# Shaping a minibinder against a Parabasalia protein-tyrosine-phosphatase

A phenylalanine at the start of a loop, just past a short helix, marks the binding site on this protein-tyrosine-phosphatase from Parabasalia. A 93-residue minibinder faces the site with its first and third helices. All structures and outcomes here are computed predictions, not measurements, and real binding may differ.

Target sequence: MKKQILPQEDAEFQSQFLEPPDFFGIVTDKIFRCGALSPTHFSFLDLYSFKTVLFLGDDSPHPRITEYFNNREISYIRIPTRSNTNRILWRTQLDELVKMTLQYILDNDNLPVLISSPSELLVCTVIGCLRRLQKWNVSSILDEFRRFSSEIPQTQNINYVELFDFDLIEIPENSFLNGA

Starting binder: SDDDEEVEEIIQKLQRQIKGLIVVKDFALEIASMNGDDDALKAIKALEKELDAVIDKFYDLLSNGEATVKTLRSIVRQLYSIYKRFLKILQSR

Here is the predicted structure of the unmutated complex.
């Protein structure tokens, strides 16, 4: 007959199961990325000290997600995707999302930041554009893009990154891109 | 039985944890290499060896039929310790 594990010991043990969100990655030492969040990821997220979470999506988050971040004084900001599929407006909608997201990321006052989306393509696109601002060569950008996406080919998003218009973004004076 | 279900649940959680830790390890190696931080790179490579050894131990337990709640809990604690040490290295810069 096996000994029953005490509730306190079981709770401490369960908190040691570190399940990262899908597509979790470190973009820089202060910028992180992942797919969709769920409560199963909280023990893993507890190991980090985020100041801001950017959710790229249209759905209201589950109340447990919002409560988790609010209790830790982490700013949870939703950036709408406007995924109403008007084919003519696709580029304009993506420009708005990329601009809004990068403006948060480039402001050092928001760091450390976690970028989350149920759409891995949107995260890949935003980070690809960030790498263009960082002056990465295209082959390195595409290698990273493909590491964090489940499908090959995503020609529209890859083309967007390759043709990214730097004039869309005004880099803040306090941005890490302006430092040495 | 309930014990068999608990063991299987722990196994599935461990497999997901290992997958995620490998991603974090690979990123840590890339960053340390790009920065030319030889001390961090050496420390991360030593942790990589420890991670590989724990992963090997885990799969040995499965293949030998020695996966119990007790032995698997030991694996979970070792992985948790390794992960925290990876983070400490990455956050020290």
């Amino acid at each position: 007959m096996k000994k029953q594990i005490l509730p306190q010991e079981d709770a401490e043990f369960q908190s040691q199961f570190l399940e990262p969100p899908d597509f979790f990655g470190i973009v820089t030492d202060k910028i992180f990325r992942c797919g969709a969040l769920s409560p199963t990821h909280f023990s893993f997220l507890d190991l980090y000290s985020f100041k801001t979470v950017l959710f790229l999506g249209d759905d209201s988050p589950h109340p447990r997600i919002t409560e988790y971040f609010n209790n830790r004084e982490i700013s949870y900001i939703r950036i709408p995707t406007r995924s109403n599929t008007n084919r003519i407006l696709w580029r304009t909608q993506l420009d708005e999302l990329v601009k809004m997201t990068l403006q948060y990321i480039l402001d050092n006052d928001n760091l450390p930041v976690l970028i989350s989306s149920p759409s891995e393509l949107l995260v890949c696109t935003v980070i690809g554009c960030l790498r263009r601002l960082q002056k990465w060569n295209v082959s390195s950008i595409l290698d990273e893009f493909r590491r964090f996406s489940s499908e090959i080919p995503q020609t529209q998003n890859i083309n967007y990154v390759e043709l990214f218009d730097f004039d869309l973004i005004e880099i803040p004076e306090n941005s890490f891109l302006n430092g040495a | 039985s309930d014990d068999d279900e608990e063991v299987e649940e722990i196994i599935q959680k461990l497999q997901r944890q290992i997958k995620g830790l490998i991603v974090v390890k690979d990123f840590a190696l890339e960053i340390a290499s790009m920065n030319g931080d030889d001390d961090a790179l050496k420390a991360i490579k030593a942790l990589e060896k420890e991670l590989d050894a724990v992963i090997d131990k885990f799969y040995d337990l499965l293949s030998n039929g020695e996966a119990t709640v007790k032995t698997l809990r030991s694996i979970v604690r070792q992985l948790y310790s390794i992960y925290k040490r990876f983070l400490k290295i990455l956050q020290s810069r």

1. What does Arg77Val do in the binder's third helix? Predicted affinity is essentially unchanged, so the starting design remains the incumbent. Both side chains only graze target Gln16, which suggests that arginine's length and charge contribute little here.

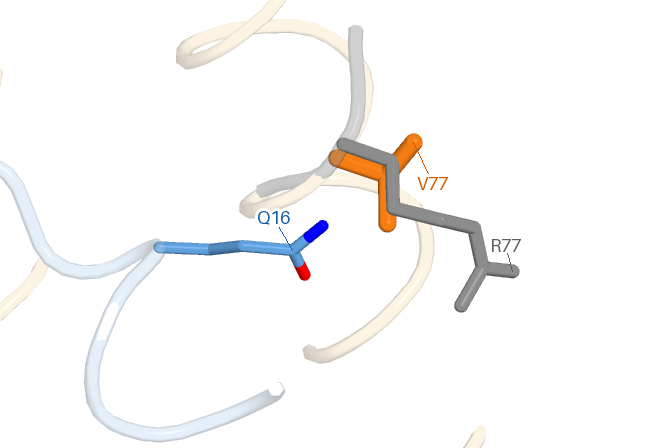
Arg77Val beside target Gln16, with the old side chain in gray, the new one in orange and the target in blue. Throughout, dashed lines are the polar contacts of just the one model drawn; the text goes by what most predictions agree on, which may be fewer bonds.

2. How does Val76Glu fare, one position earlier? It is predicted to weaken binding. Valine rests against target Phe13, Gln16 and Phe17, whereas the glutamate candidate cannot be placed reliably. A likely reason is the cost of burying a charge against aromatic rings.

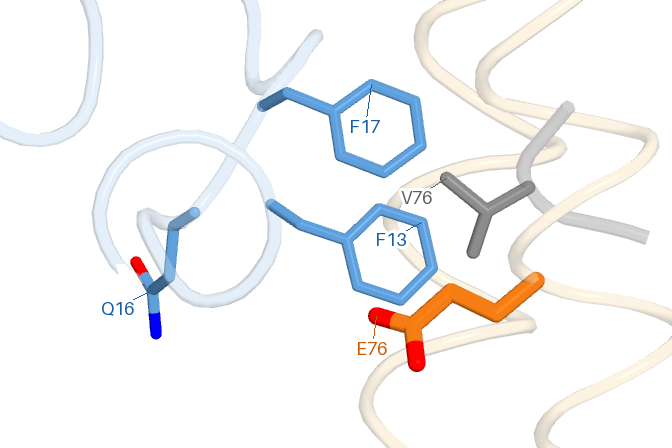
Val76Glu with target Phe13, Gln16 and Phe17.

3. What follows from Gln17His + Phe27Ser in the first helix? The candidate is about level with the incumbent by the score and is not kept. Binder residue 17 moves from target Leu18 to Gln14 and Phe17, while binder residue 27 trades packing against target Ile26 for a hydrogen bond to Tyr48. The binder sits differently, so new contacts may offset lost ones, but neither substitution can be judged alone.

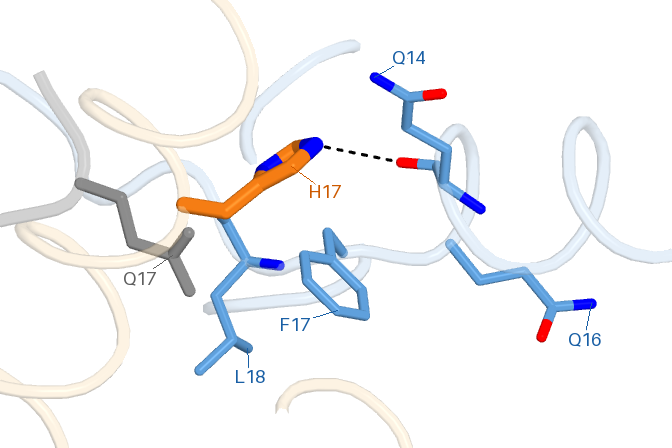
Gln17His with target Gln14, Gln16, Phe17 and Leu18.

4. What happens with Lys13Arg + Arg16Lys, also in the first helix? Predicted affinity rises, and this candidate becomes the incumbent. Like the lysine before it, binder Arg13 hydrogen-bonds to target Gln14 and lies against Phe17. Binder Lys16 preserves the packing and salt bridge with target Glu19, while binder Glu30 loses its salt bridge to target Arg147. These contacts do not explain the gain, which belongs to the pair.

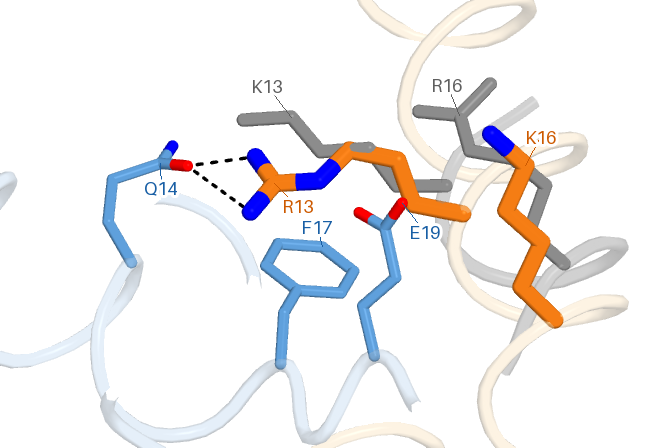
Lys13Arg + Arg16Lys with target Gln14, Phe17 and Glu19.

5. How does Lys16Val compare with the new incumbent? Predicted binding holds about steady, and lysine stays. Valine still touches target Glu19 but cannot form the salt bridge, and binder Ile10 gains contact with target Phe13. Either the bridge is worth little or the added packing compensates.

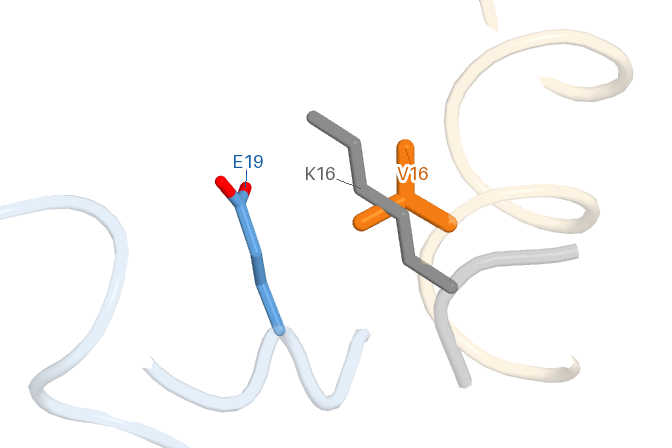
Lys16Val beside target Glu19.

6. What is the effect of Ile10Ala, early in the first helix? Predicted affinity falls sharply. Isoleucine lies against target Phe17, and with alanine no dependable bound arrangement emerges. A lone methyl group probably cannot cover the ring as the larger side chain does.

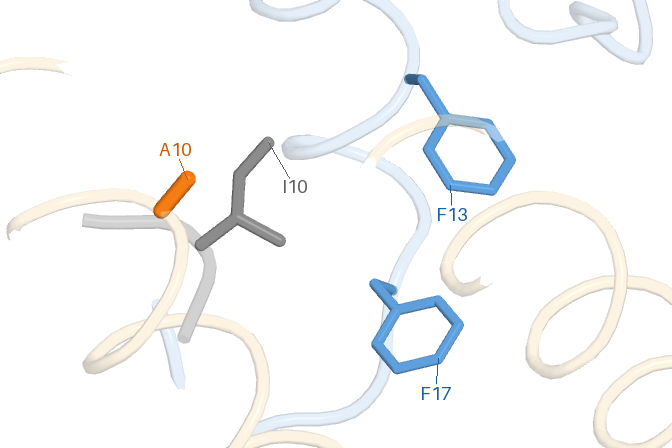
Ile10Ala with target Phe13 and Phe17.

7. Where does Arg73Leu + Arg77Tyr, in the third helix, leave the design? It is inferior by the score. In the incumbent, Arg73 forms a salt bridge with target Asp10 and leans on Phe13, while binder Arg77 merely brushes target Gln16. The candidate's placement is uncertain. Losing the bridge is a plausible cause, but tyrosine's bulk could also matter, even though valine is tolerated at that position.

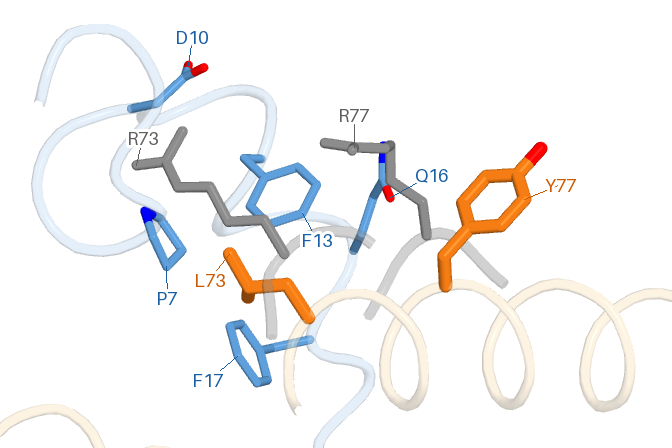
Arg73Leu + Arg77Tyr with target Pro7, Asp10, Phe13, Gln16 and Phe17.

8. What does Gln17Thr do in the first helix? It is predicted to strengthen binding and is carried forward. The incumbent's glutamine touches target Leu18 and hydrogen-bonds to the backbone of target Gln16. Threonine keeps the Leu18 packing and bonds to that residue's backbone through both its hydroxyl and its own backbone. The binder shifts, and its Arg13 gains a salt bridge to target Glu19. The shorter polar side chain seems to let the helix settle closer to the target loop.

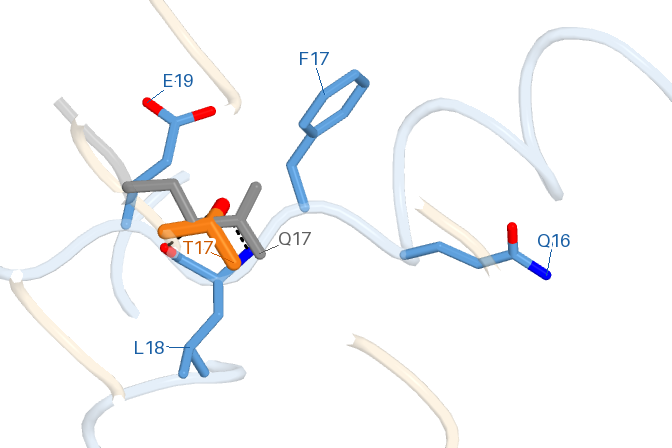
Gln17Thr with target Gln16, Phe17, Leu18 and Glu19.

9. What comes of Thr17Val at the same position? The candidate is far inferior by the score. Valine has nearly threonine's shape but lacks the hydroxyl that bonds to the backbone of target Leu18, and it yields no trustworthy placement. This close fit probably depends on a polar partner for the target backbone, which glutamine and histidine could also offer.

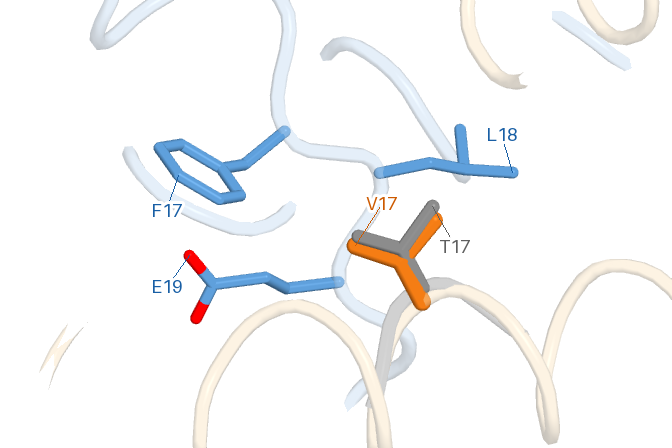
Thr17Val, laid onto the earlier design's pose, with target Phe17, Leu18 and Glu19.

10. How does Tyr80Leu fare in the third helix? Predicted affinity falls, so tyrosine stays. Both residues contact target Gln16, leaving no lost partner to explain the result. A flat ring may simply cover the glutamine better than a branched side chain does.

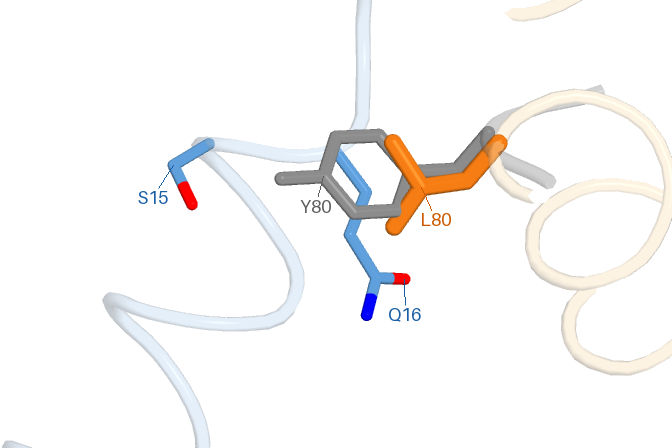
Tyr80Leu with target Ser15 and Gln16.

11. What about Arg93Gln, at the binder's C-terminus? It is predicted to strengthen binding greatly, and the candidate becomes the incumbent. Neither residue has a lasting contact with the target. Elsewhere, binder Arg13 exchanges its salt bridge with target Glu19 for a hydrogen bond to the backbone of target Gln14, and binder Met34 gains contact with target Asp29. The effect appears indirect, and these small changes do not readily explain its size.

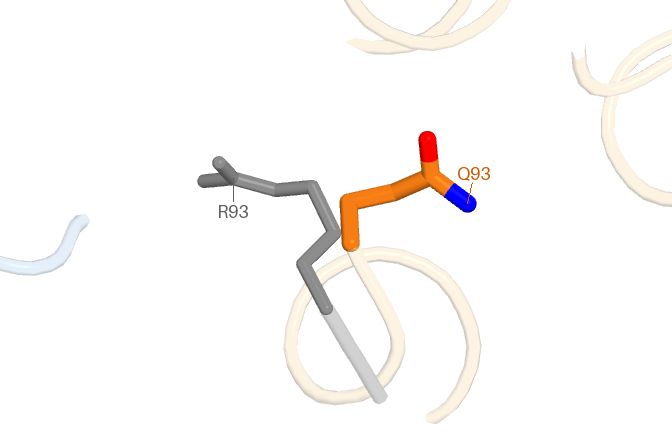
Arg93Gln, with no target residue close enough to draw.

12. What results from Ile22Thr + Gln78Lys, in the first and third helices? Predicted affinity falls steeply. Neither position steadily touches the target, before or after. Even so, binder Thr17 loses its backbone-to-backbone bond with target Leu18, binder Arg13 its bond to the target Gln14 backbone, and binder Lys16 its salt bridge to target Glu19. In return, Arg13 packs and pairs with Glu19, and binder Tyr80 reaches Leu18. One or both substitutions may disturb how the helices meet the target loop.

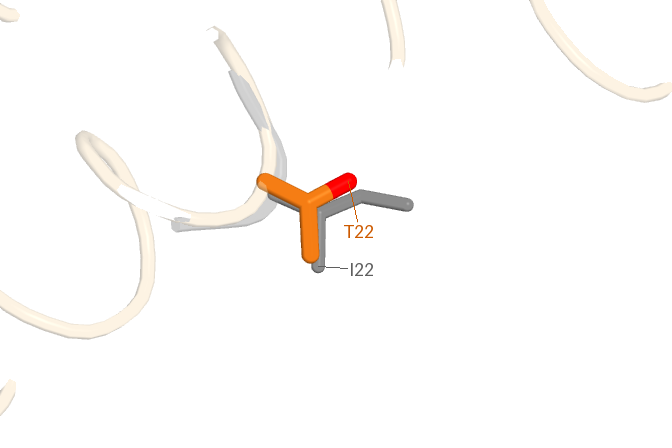
Ile22Thr, with the old binder laid onto the new pose and no target residue near enough to draw.

13. How does the charge reversal Lys19Glu in the first helix turn out? By the score it is far inferior. Neither side chain holds a target contact, but the salt bridge to target Glu19 passes from binder Lys16 to Arg13. That alone is a poor explanation, since Lys16Val gives up the bridge without a net penalty. Added negative charge may be unfavorable near this acidic stretch of the target.

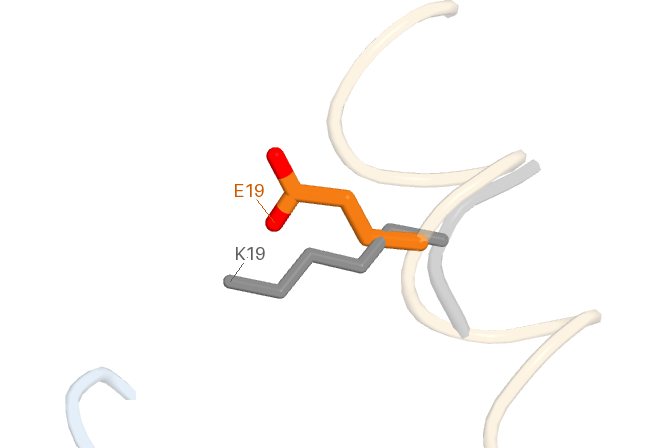
Lys19Glu, with no target residue within drawing range.

14. What does Leu87Lys do late in the third helix? It is predicted to weaken binding substantially. Lysine still meets target Leu47, as leucine does, but binder Tyr83 loses its packing against target Ser43. A charged tip probably suits this hydrophobic spot poorly, even though contact persists.

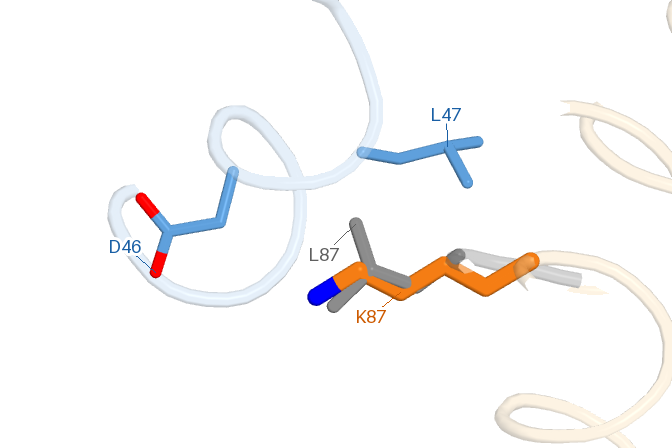
Leu87Lys with target Asp46 and Leu47.

15. How does Asn35Lys, at the end of the first helix, compare? Predicted affinity falls by a wide margin, and asparagine stays. Neither residue engages the target consistently, so the contacts leave the loss unexplained.

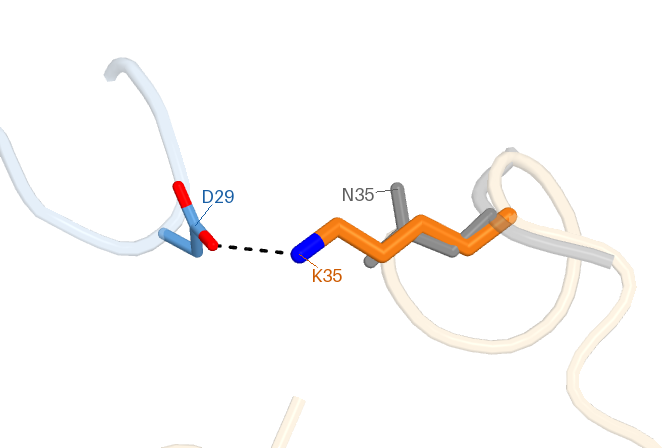
Asn35Lys near target Asp29, with the old binder laid onto the new pose.

The best design is candidate 11, which carries Lys13Arg + Arg16Lys + Gln17Thr + Arg93Gln. It is far superior to the start by the score, and its interface is predicted with confidence.

Final binder: SDDDEEVEEIIQRLQKTIKGLIVVKDFALEIASMNGDDDALKAIKALEKELDAVIDKFYDLLSNGEATVKTLRSIVRQLYSIYKRFLKILQSQ

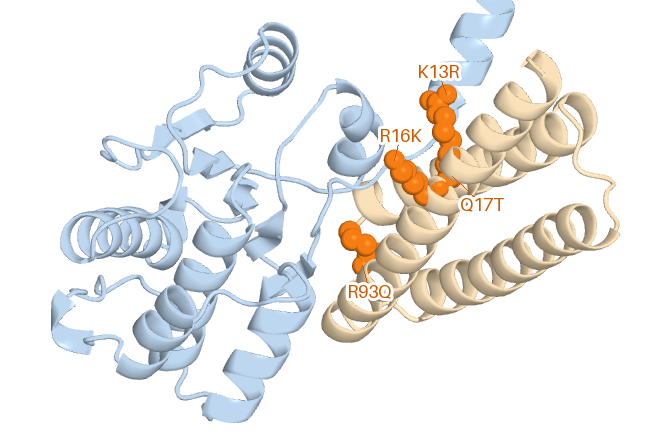
The whole final complex, with the target in pale blue, the binder in pale orange and the side chains that differ from the start as orange spheres.

For this target, the predictions favor hydrophobic cover over its Phe13 and Phe17, supplied by binder Ile10 and Val76. Polar contacts border that patch: binder Arg73 pairs with target Asp10, binder Arg13 bonds to target Gln14, and the small hydroxyl-bearing Thr17 bonds to the backbone of target Leu18. Tyrosine is preferred to leucine at binder position 80, against target Gln16. A second nonpolar patch, around target Leu47, is met by binder Val24, Tyr83, Leu87 and Leu90, although only position 87 is tested directly.

Binder positions 16 and 77 each tolerate valine, and glutamine is favored over arginine at 93. The predictions argue against shrinking binder residue 10 to alanine, removing the hydroxyl at 17, or placing a charge at 76 or 87. They also disfavor Lys19Glu, Asn35Lys and Ile22Thr + Gln78Lys, so a position without a target contact should not be assumed free to change.